Q: One proline in a loop of methionine--tRNA ligase lies against both helices of a 77-residue minibinder's binding face. How is the interface arranged around it?

The target is: MTFEEILPGLKDKKKYVRTGWGGAENYVQLFDTIEQNGVALEVTPYFLINVSGEGEGFSMWSPTACDVLATDWVEVHD

The starting binder is: SLQQNNATIKALIEVFEWMRDARHQMTVSQFQQVVDNLEDIYYYFRDDLPVDDYLLDELKDLLDDHKAILAEMKANQ

Modelled complex:
Amino acid sequence: MTFEEILPGLKDKKKYVRTGWGGAENYVQLFDTIEQNGVALEVTPYFLINVSGEGEGFSMWSPTACDVLATDWVEVHD
Amino acid sequence: SLQQNNATIKALIEVFEWMRDARHQMTVSQFQQVVDNLEDIYYYFRDDLPVDDYLLDELKDLLDDHKAILAEMKANQ
Repeated sequence: MTFEEILPGLKDKKKYVRTGWGGAENYVQLFDTIEQNGVALEVTPYFLINVSGEGEGFSMWSPTACDVLATDWVEVHD
Repeated sequence: SLQQNNATIKALIEVFEWMRDARHQMTVSQFQQVVDNLEDIYYYFRDDLPVDDYLLDELKDLLDDHKAILAEMKANQ
């Protein structure tokens, strides 16, 4: 799938990855809430990337030119 | 194709508007990366791909806005 084809699924908080990422990248997902003092608060939507290995966890993600032109996006199912 | 590239730019404008609006959830270094990515994307579409001029103009305006915001964030460090 292309980036514009996955965007509706990203808005629905689905997980996506590029098959061409041969590294620790597990998926990109949209987040629109944070937890503060046990309460979920709404925030402006932003992307996080989940990675494995050194630096594992979630990091802020922005698409590169390569990502926006890529055709190897696939949905990650739980 | 022109139609595919126009659809891609429309998606990108939406995404980078979100990231601009979410800038308070980012460090200066993180927002710098957003702006650098947007700039690379803009030049790639401007120089290498057929797109409607009004969409390219909108993307340029968005890039200029991101750059202005980044400069303000750096001044407040």

A: That is target Pro63, met by binder Phe16 and Met19 from the first helix and Asn37 from the second. The first helix also covers target Phe3, Leu7 and Phe47, while the second reaches Ala65, Val68 and Leu69. All structures and effects here come from computational prediction, not measurement.

Q: Call the best design at each point the parent. What does changing binder phenylalanine 45 to tyrosine do?

A: Predicted binding is unchanged, so the parent stays. Phe45, in the second helix, only grazes target Leu69, and tyrosine brushes Val68 and Leu69 just as lightly. The added hydroxyl seems to find little to do there.

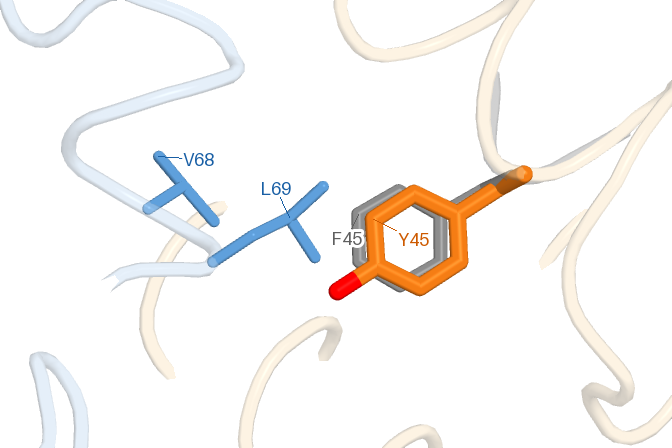
Binder phenylalanine 45 to tyrosine, with the old side chain gray, the new one orange, and target Val68 and Leu69 blue. In every panel, a dashed line is a polar contact in that particular model; a bond that most other predictions lack is treated as absent in the text.

Q: And glutamate 14 to tyrosine, in the first helix?

A: Computed binding holds level, and the change is not kept. Glu14 forms a salt bridge with target Lys11, whereas tyrosine rests against Lys11 and Leu7, with nearby contacts both gained and lost. Ring packing may make up for the missing charge pair.

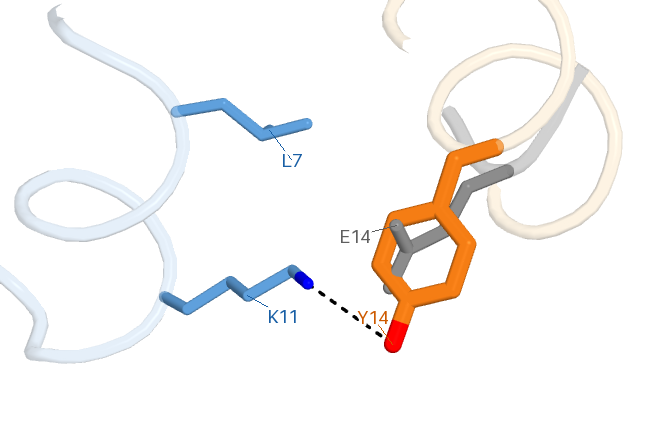
Binder glutamate 14 to tyrosine, beside target Leu7 and Lys11.

Q: What about leucine 12 to threonine?

A: Predicted affinity increases greatly, and this variant becomes the parent. Leu12, in the first helix, presses against target Phe3 and Val68, which threonine hardly reaches. Meanwhile, binder Ala11 gains contact with target Phe3, and binder Leu49 with target Leu69. A smaller side chain may let the surrounding surfaces settle together.

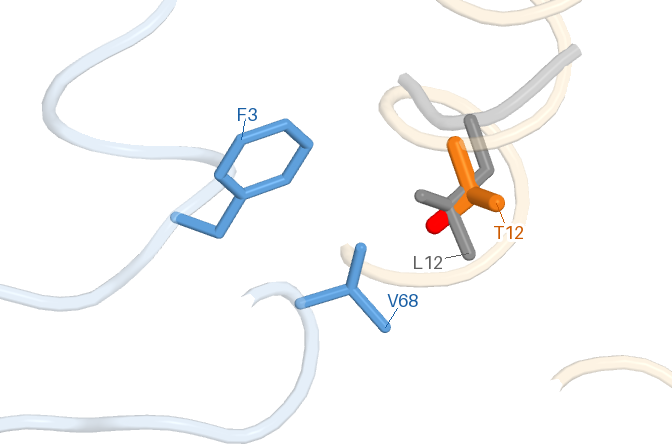
Binder leucine 12 to threonine, near target Phe3 and Val68.

Q: How does tyrosine 44 to isoleucine fare?

A: It roughly matches the parent in silico, so Tyr44 stays. From the second helix, the ring lies on target Ala65 and Leu69, while isoleucine only skims them. With little else shifting, this suggests that the ring's packing is dispensable.

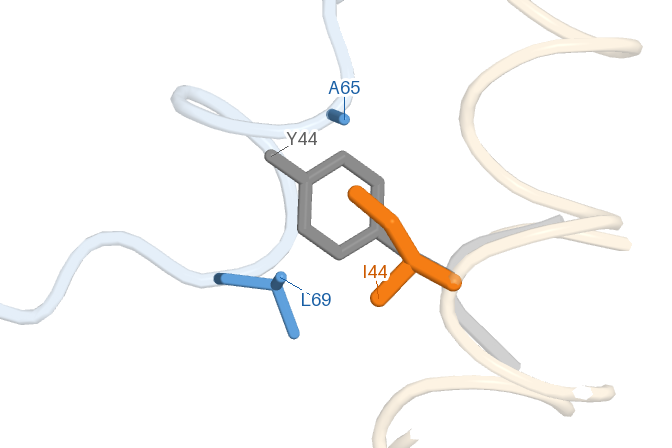
Binder tyrosine 44 to isoleucine, with target Ala65 and Leu69.

Q: What happens with methionine 19 to phenylalanine?

A: Computed binding goes down, and the parent keeps Met19. This first-helix methionine sits against target Ser62 and Pro63. Phenylalanine retains both and adds Phe47 and Trp61, so the contacts alone do not explain the loss. Perhaps a rigid ring fits this loop less comfortably than a flexible chain.

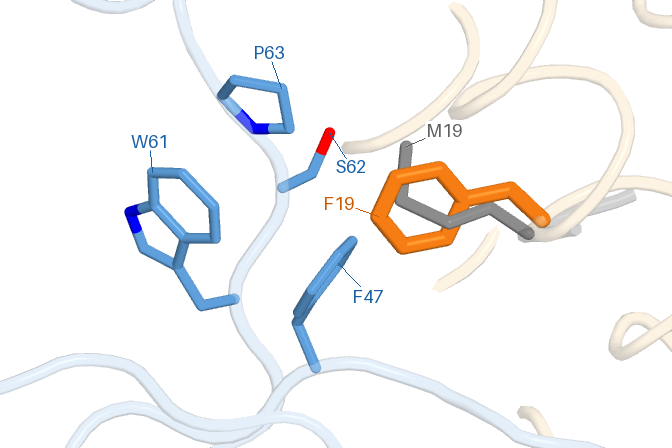
Binder methionine 19 to phenylalanine, among target Phe47, Trp61, Ser62 and Pro63.

Q: And valine 15 to isoleucine?

A: Predicted affinity stays about the same, and valine remains. Both side chains reach from the first helix to target Phe3, Leu7, Phe47 and Pro63. This hydrophobic patch apparently accepts an extra carbon without rewarding it.

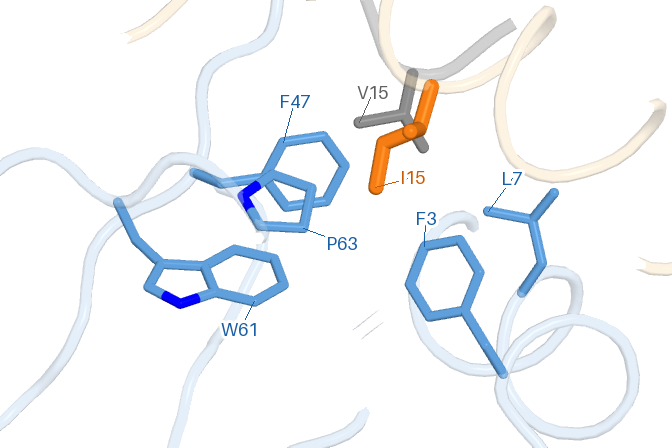
Binder valine 15 to isoleucine, with target Phe3, Leu7, Phe47, Trp61 and Pro63.

Q: What about methionine 26 to arginine together with valine 34 to alanine?

A: The pair outperforms the parent in silico, and both changes carry forward. Met26, in the loop between the helices, hardly touches target Met60. Arginine lies against it and hydrogen bonds to the backbone of target Trp61. In the second helix, Val34 brushes target Met60 and Ser62, and alanine brushes only Ser62. Binder Met19 also gains contact with target Phe47. Arginine's reach is a plausible explanation, but the two changes cannot be credited separately.

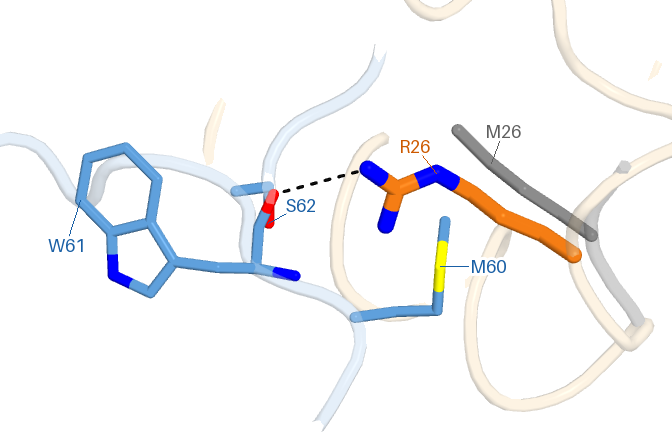
Binder methionine 26 to arginine, beside target Met60, Trp61 and Ser62.

Q: What does isoleucine 41 to phenylalanine do?

A: Predicted binding is sharply reduced, so Ile41 stays. It fits against target Thr64, Ala65 and Val68 from the second helix. Phenylalanine loses Thr64, and binder Tyr44 comes away from target Leu69. The ring is probably too bulky for a spot that suits a compact, branched side chain.

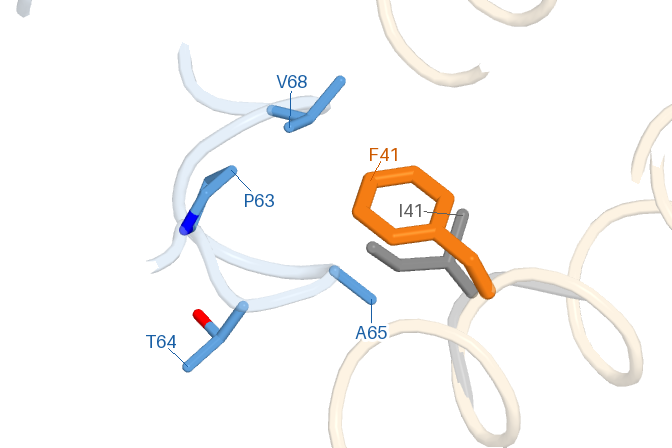
Binder isoleucine 41 to phenylalanine, with target Pro63, Thr64, Ala65 and Val68.

Q: How about glutamate 14 to aspartate with arginine 26 to lysine?

A: This variant is expected to reduce affinity and is set aside. Asp14 preserves the salt bridge to target Lys11 and touches Leu7, which binder Trp18 no longer contacts. Lys26 has no stable hold on the target, losing both Met60 and the Trp61 backbone. That suggests positive charge alone is not enough at position 26, although aspartate may share the blame.

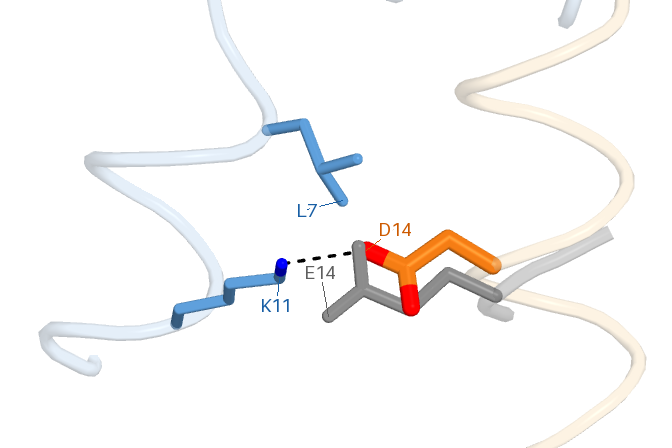
Binder glutamate 14 to aspartate, near target Leu7 and Lys11.

Q: And tryptophan 18 to methionine?

A: Computed binding goes up, making this the new parent. Trp18 spreads from the first helix across target Leu7, Lys11, Leu30, Pro45 and Phe47, while methionine keeps only Phe47. However, binder Glu14 now packs against target Leu7 and Lys11, and binder Ala7 regains target Glu4. Removing the large ring may let the helix seat better, despite the lost contacts.

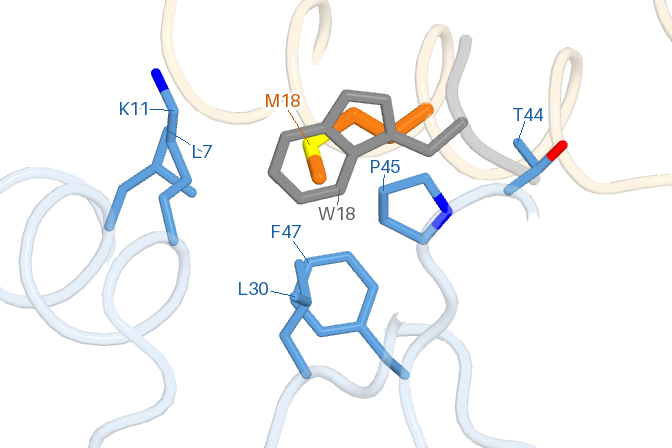
Binder tryptophan 18 to methionine, among target Leu7, Lys11, Leu30, Thr44, Pro45 and Phe47.

Q: What comes of threonine 12 to methionine?

A: It underperforms in silico, and Thr12 is retained. Threonine only grazes target Phe3 and Val68, whereas methionine leans on Val68, as binder Thr8 now does too. Since both leucine and methionine trail threonine, this position seems to prefer a small side chain, or possibly a more polar one.

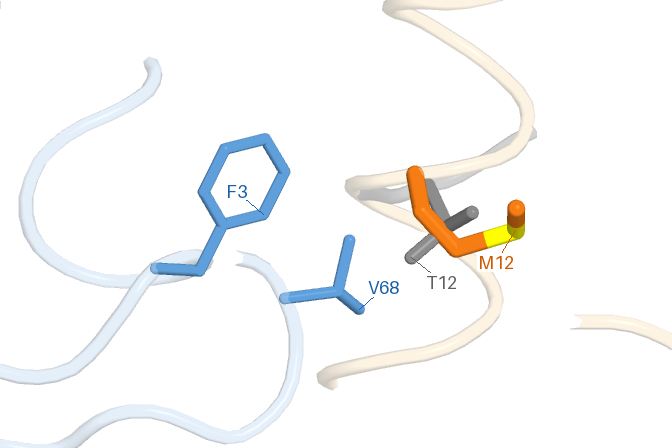
Binder threonine 12 to methionine, beside target Phe3 and Val68.

Q: What about alanine 7 to lysine plus methionine 19 to leucine?

A: Predicted binding is unchanged, and neither is kept. In the first helix, Lys7 touches target Glu4 as alanine does, with no salt bridge despite their opposite charges. Leu19 holds target Ser62 but loses Pro63. Leucine looks better tolerated here than phenylalanine, though the paired changes could offset each other.

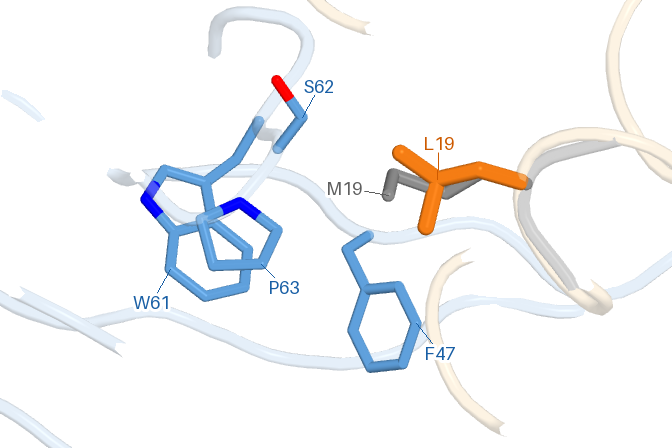
Binder methionine 19 to leucine, with target Phe47, Trp61, Ser62 and Pro63.

Q: And alanine 7 to valine?

A: There is no clear shift in predicted affinity, so alanine stays. Either residue rests on target Glu4. Some contacts disappear elsewhere, including the hydrogen bond from binder Gln25 to the backbone of target Thr44, apparently at little cost.

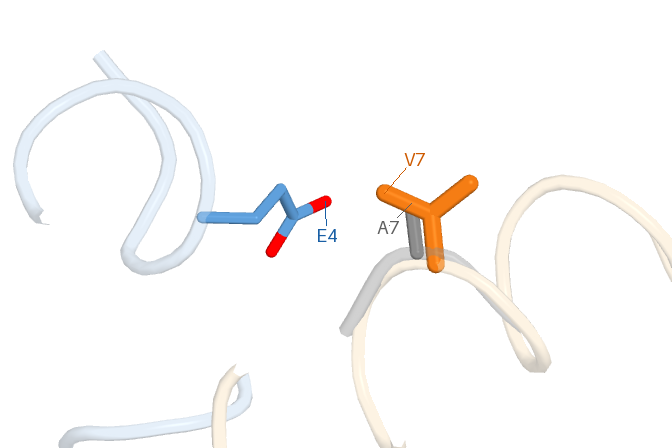
Binder alanine 7 to valine, next to target Glu4.

Q: How does phenylalanine 16 to tryptophan do?

A: It comes out level with the parent in silico and is not adopted. Both rings reach from the first helix to target Pro63. With tryptophan, binder Val15 loses target Phe47 and binder Met19 loses Pro63, so the larger ring may nudge its neighbours while gaining no new partner.

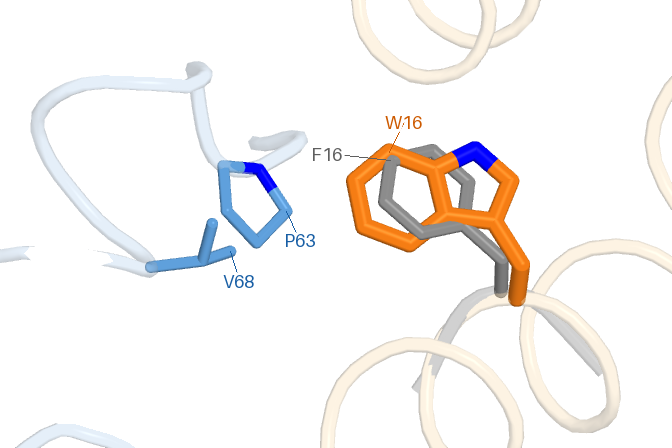
Binder phenylalanine 16 to tryptophan, near target Pro63 and Val68.

Q: What about arginine 26 to phenylalanine?

A: Computed binding is about the same, and Arg26 remains. Phenylalanine still lies against target Met60 but gives up the hydrogen bond to the Trp61 backbone. Methionine and lysine both fail to engage Met60 firmly, so that packing may matter more than the charge or the hydrogen bond.

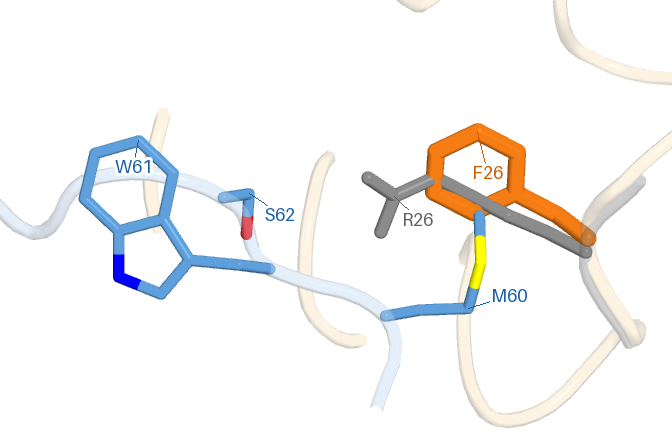
Binder arginine 26 to phenylalanine, with target Met60, Trp61 and Ser62.

Q: And aspartate 40 to proline?

A: Predicted affinity hardly moves, and the parent stands. Asp40, in the second helix, just brushes target Ala65, and proline makes no lasting contact. Proline usually strains a helix, so this says little about how well the variant would fold.

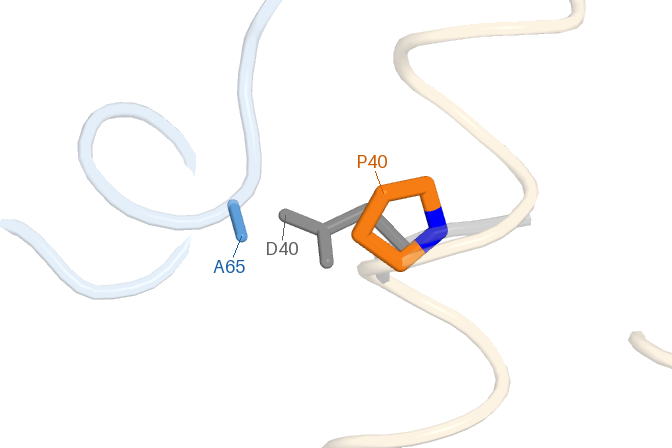
Binder aspartate 40 to proline, beside target Ala65.

Q: Which design comes out best overall?

A: The one combining leucine 12 to threonine, tryptophan 18 to methionine, methionine 26 to arginine and valine 34 to alanine. Its predicted binding is greatly improved over the start, and its interface is modelled with confidence.

Its sequence is: SLQQNNATIKATIEVFEMMRDARHQRTVSQFQQAVDNLEDIYYYFRDDLPVDDYLLDELKDLLDDHKAILAEMKANQ

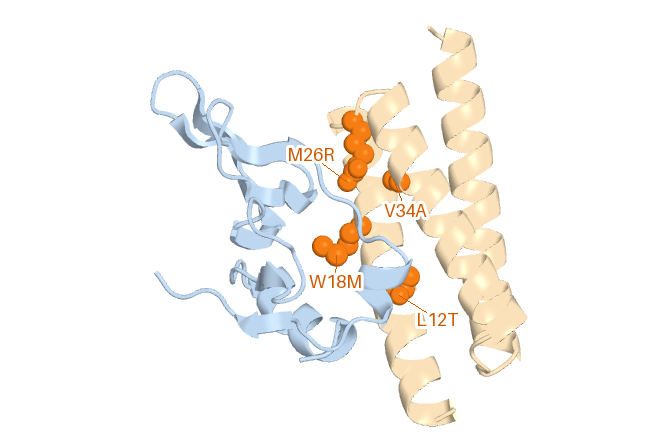
The whole final complex, with the target pale blue, the binder pale orange, and side chains that differ from the start as orange spheres.

Q: So what does this target want from a binder?

A: The predictions favor moderately sized hydrophobic side chains at the centre: binder Val15 or isoleucine on target Phe3, Leu7, Phe47 and Pro63, binder Met18 on target Phe47, and binder Ile41 on target Thr64, Ala65 and Val68. Binder Phe16 and Met19 cover target Pro63. Binder Asn37 hydrogen bonds to that same loop, though no variant tests it.

They also favor a small residue such as threonine at binder position 12, and arginine or phenylalanine at 26 to reach target Met60, alongside alanine at 34. Binder positions 7, 14, 40, 44 and 45 each tolerate some change. The things to avoid are long hydrophobic side chains at 12, tryptophan at 18, phenylalanine at 19 and especially at 41, and Asp14 paired with Lys26. On this surface, a side chain that touches more of the target often lowers predicted binding.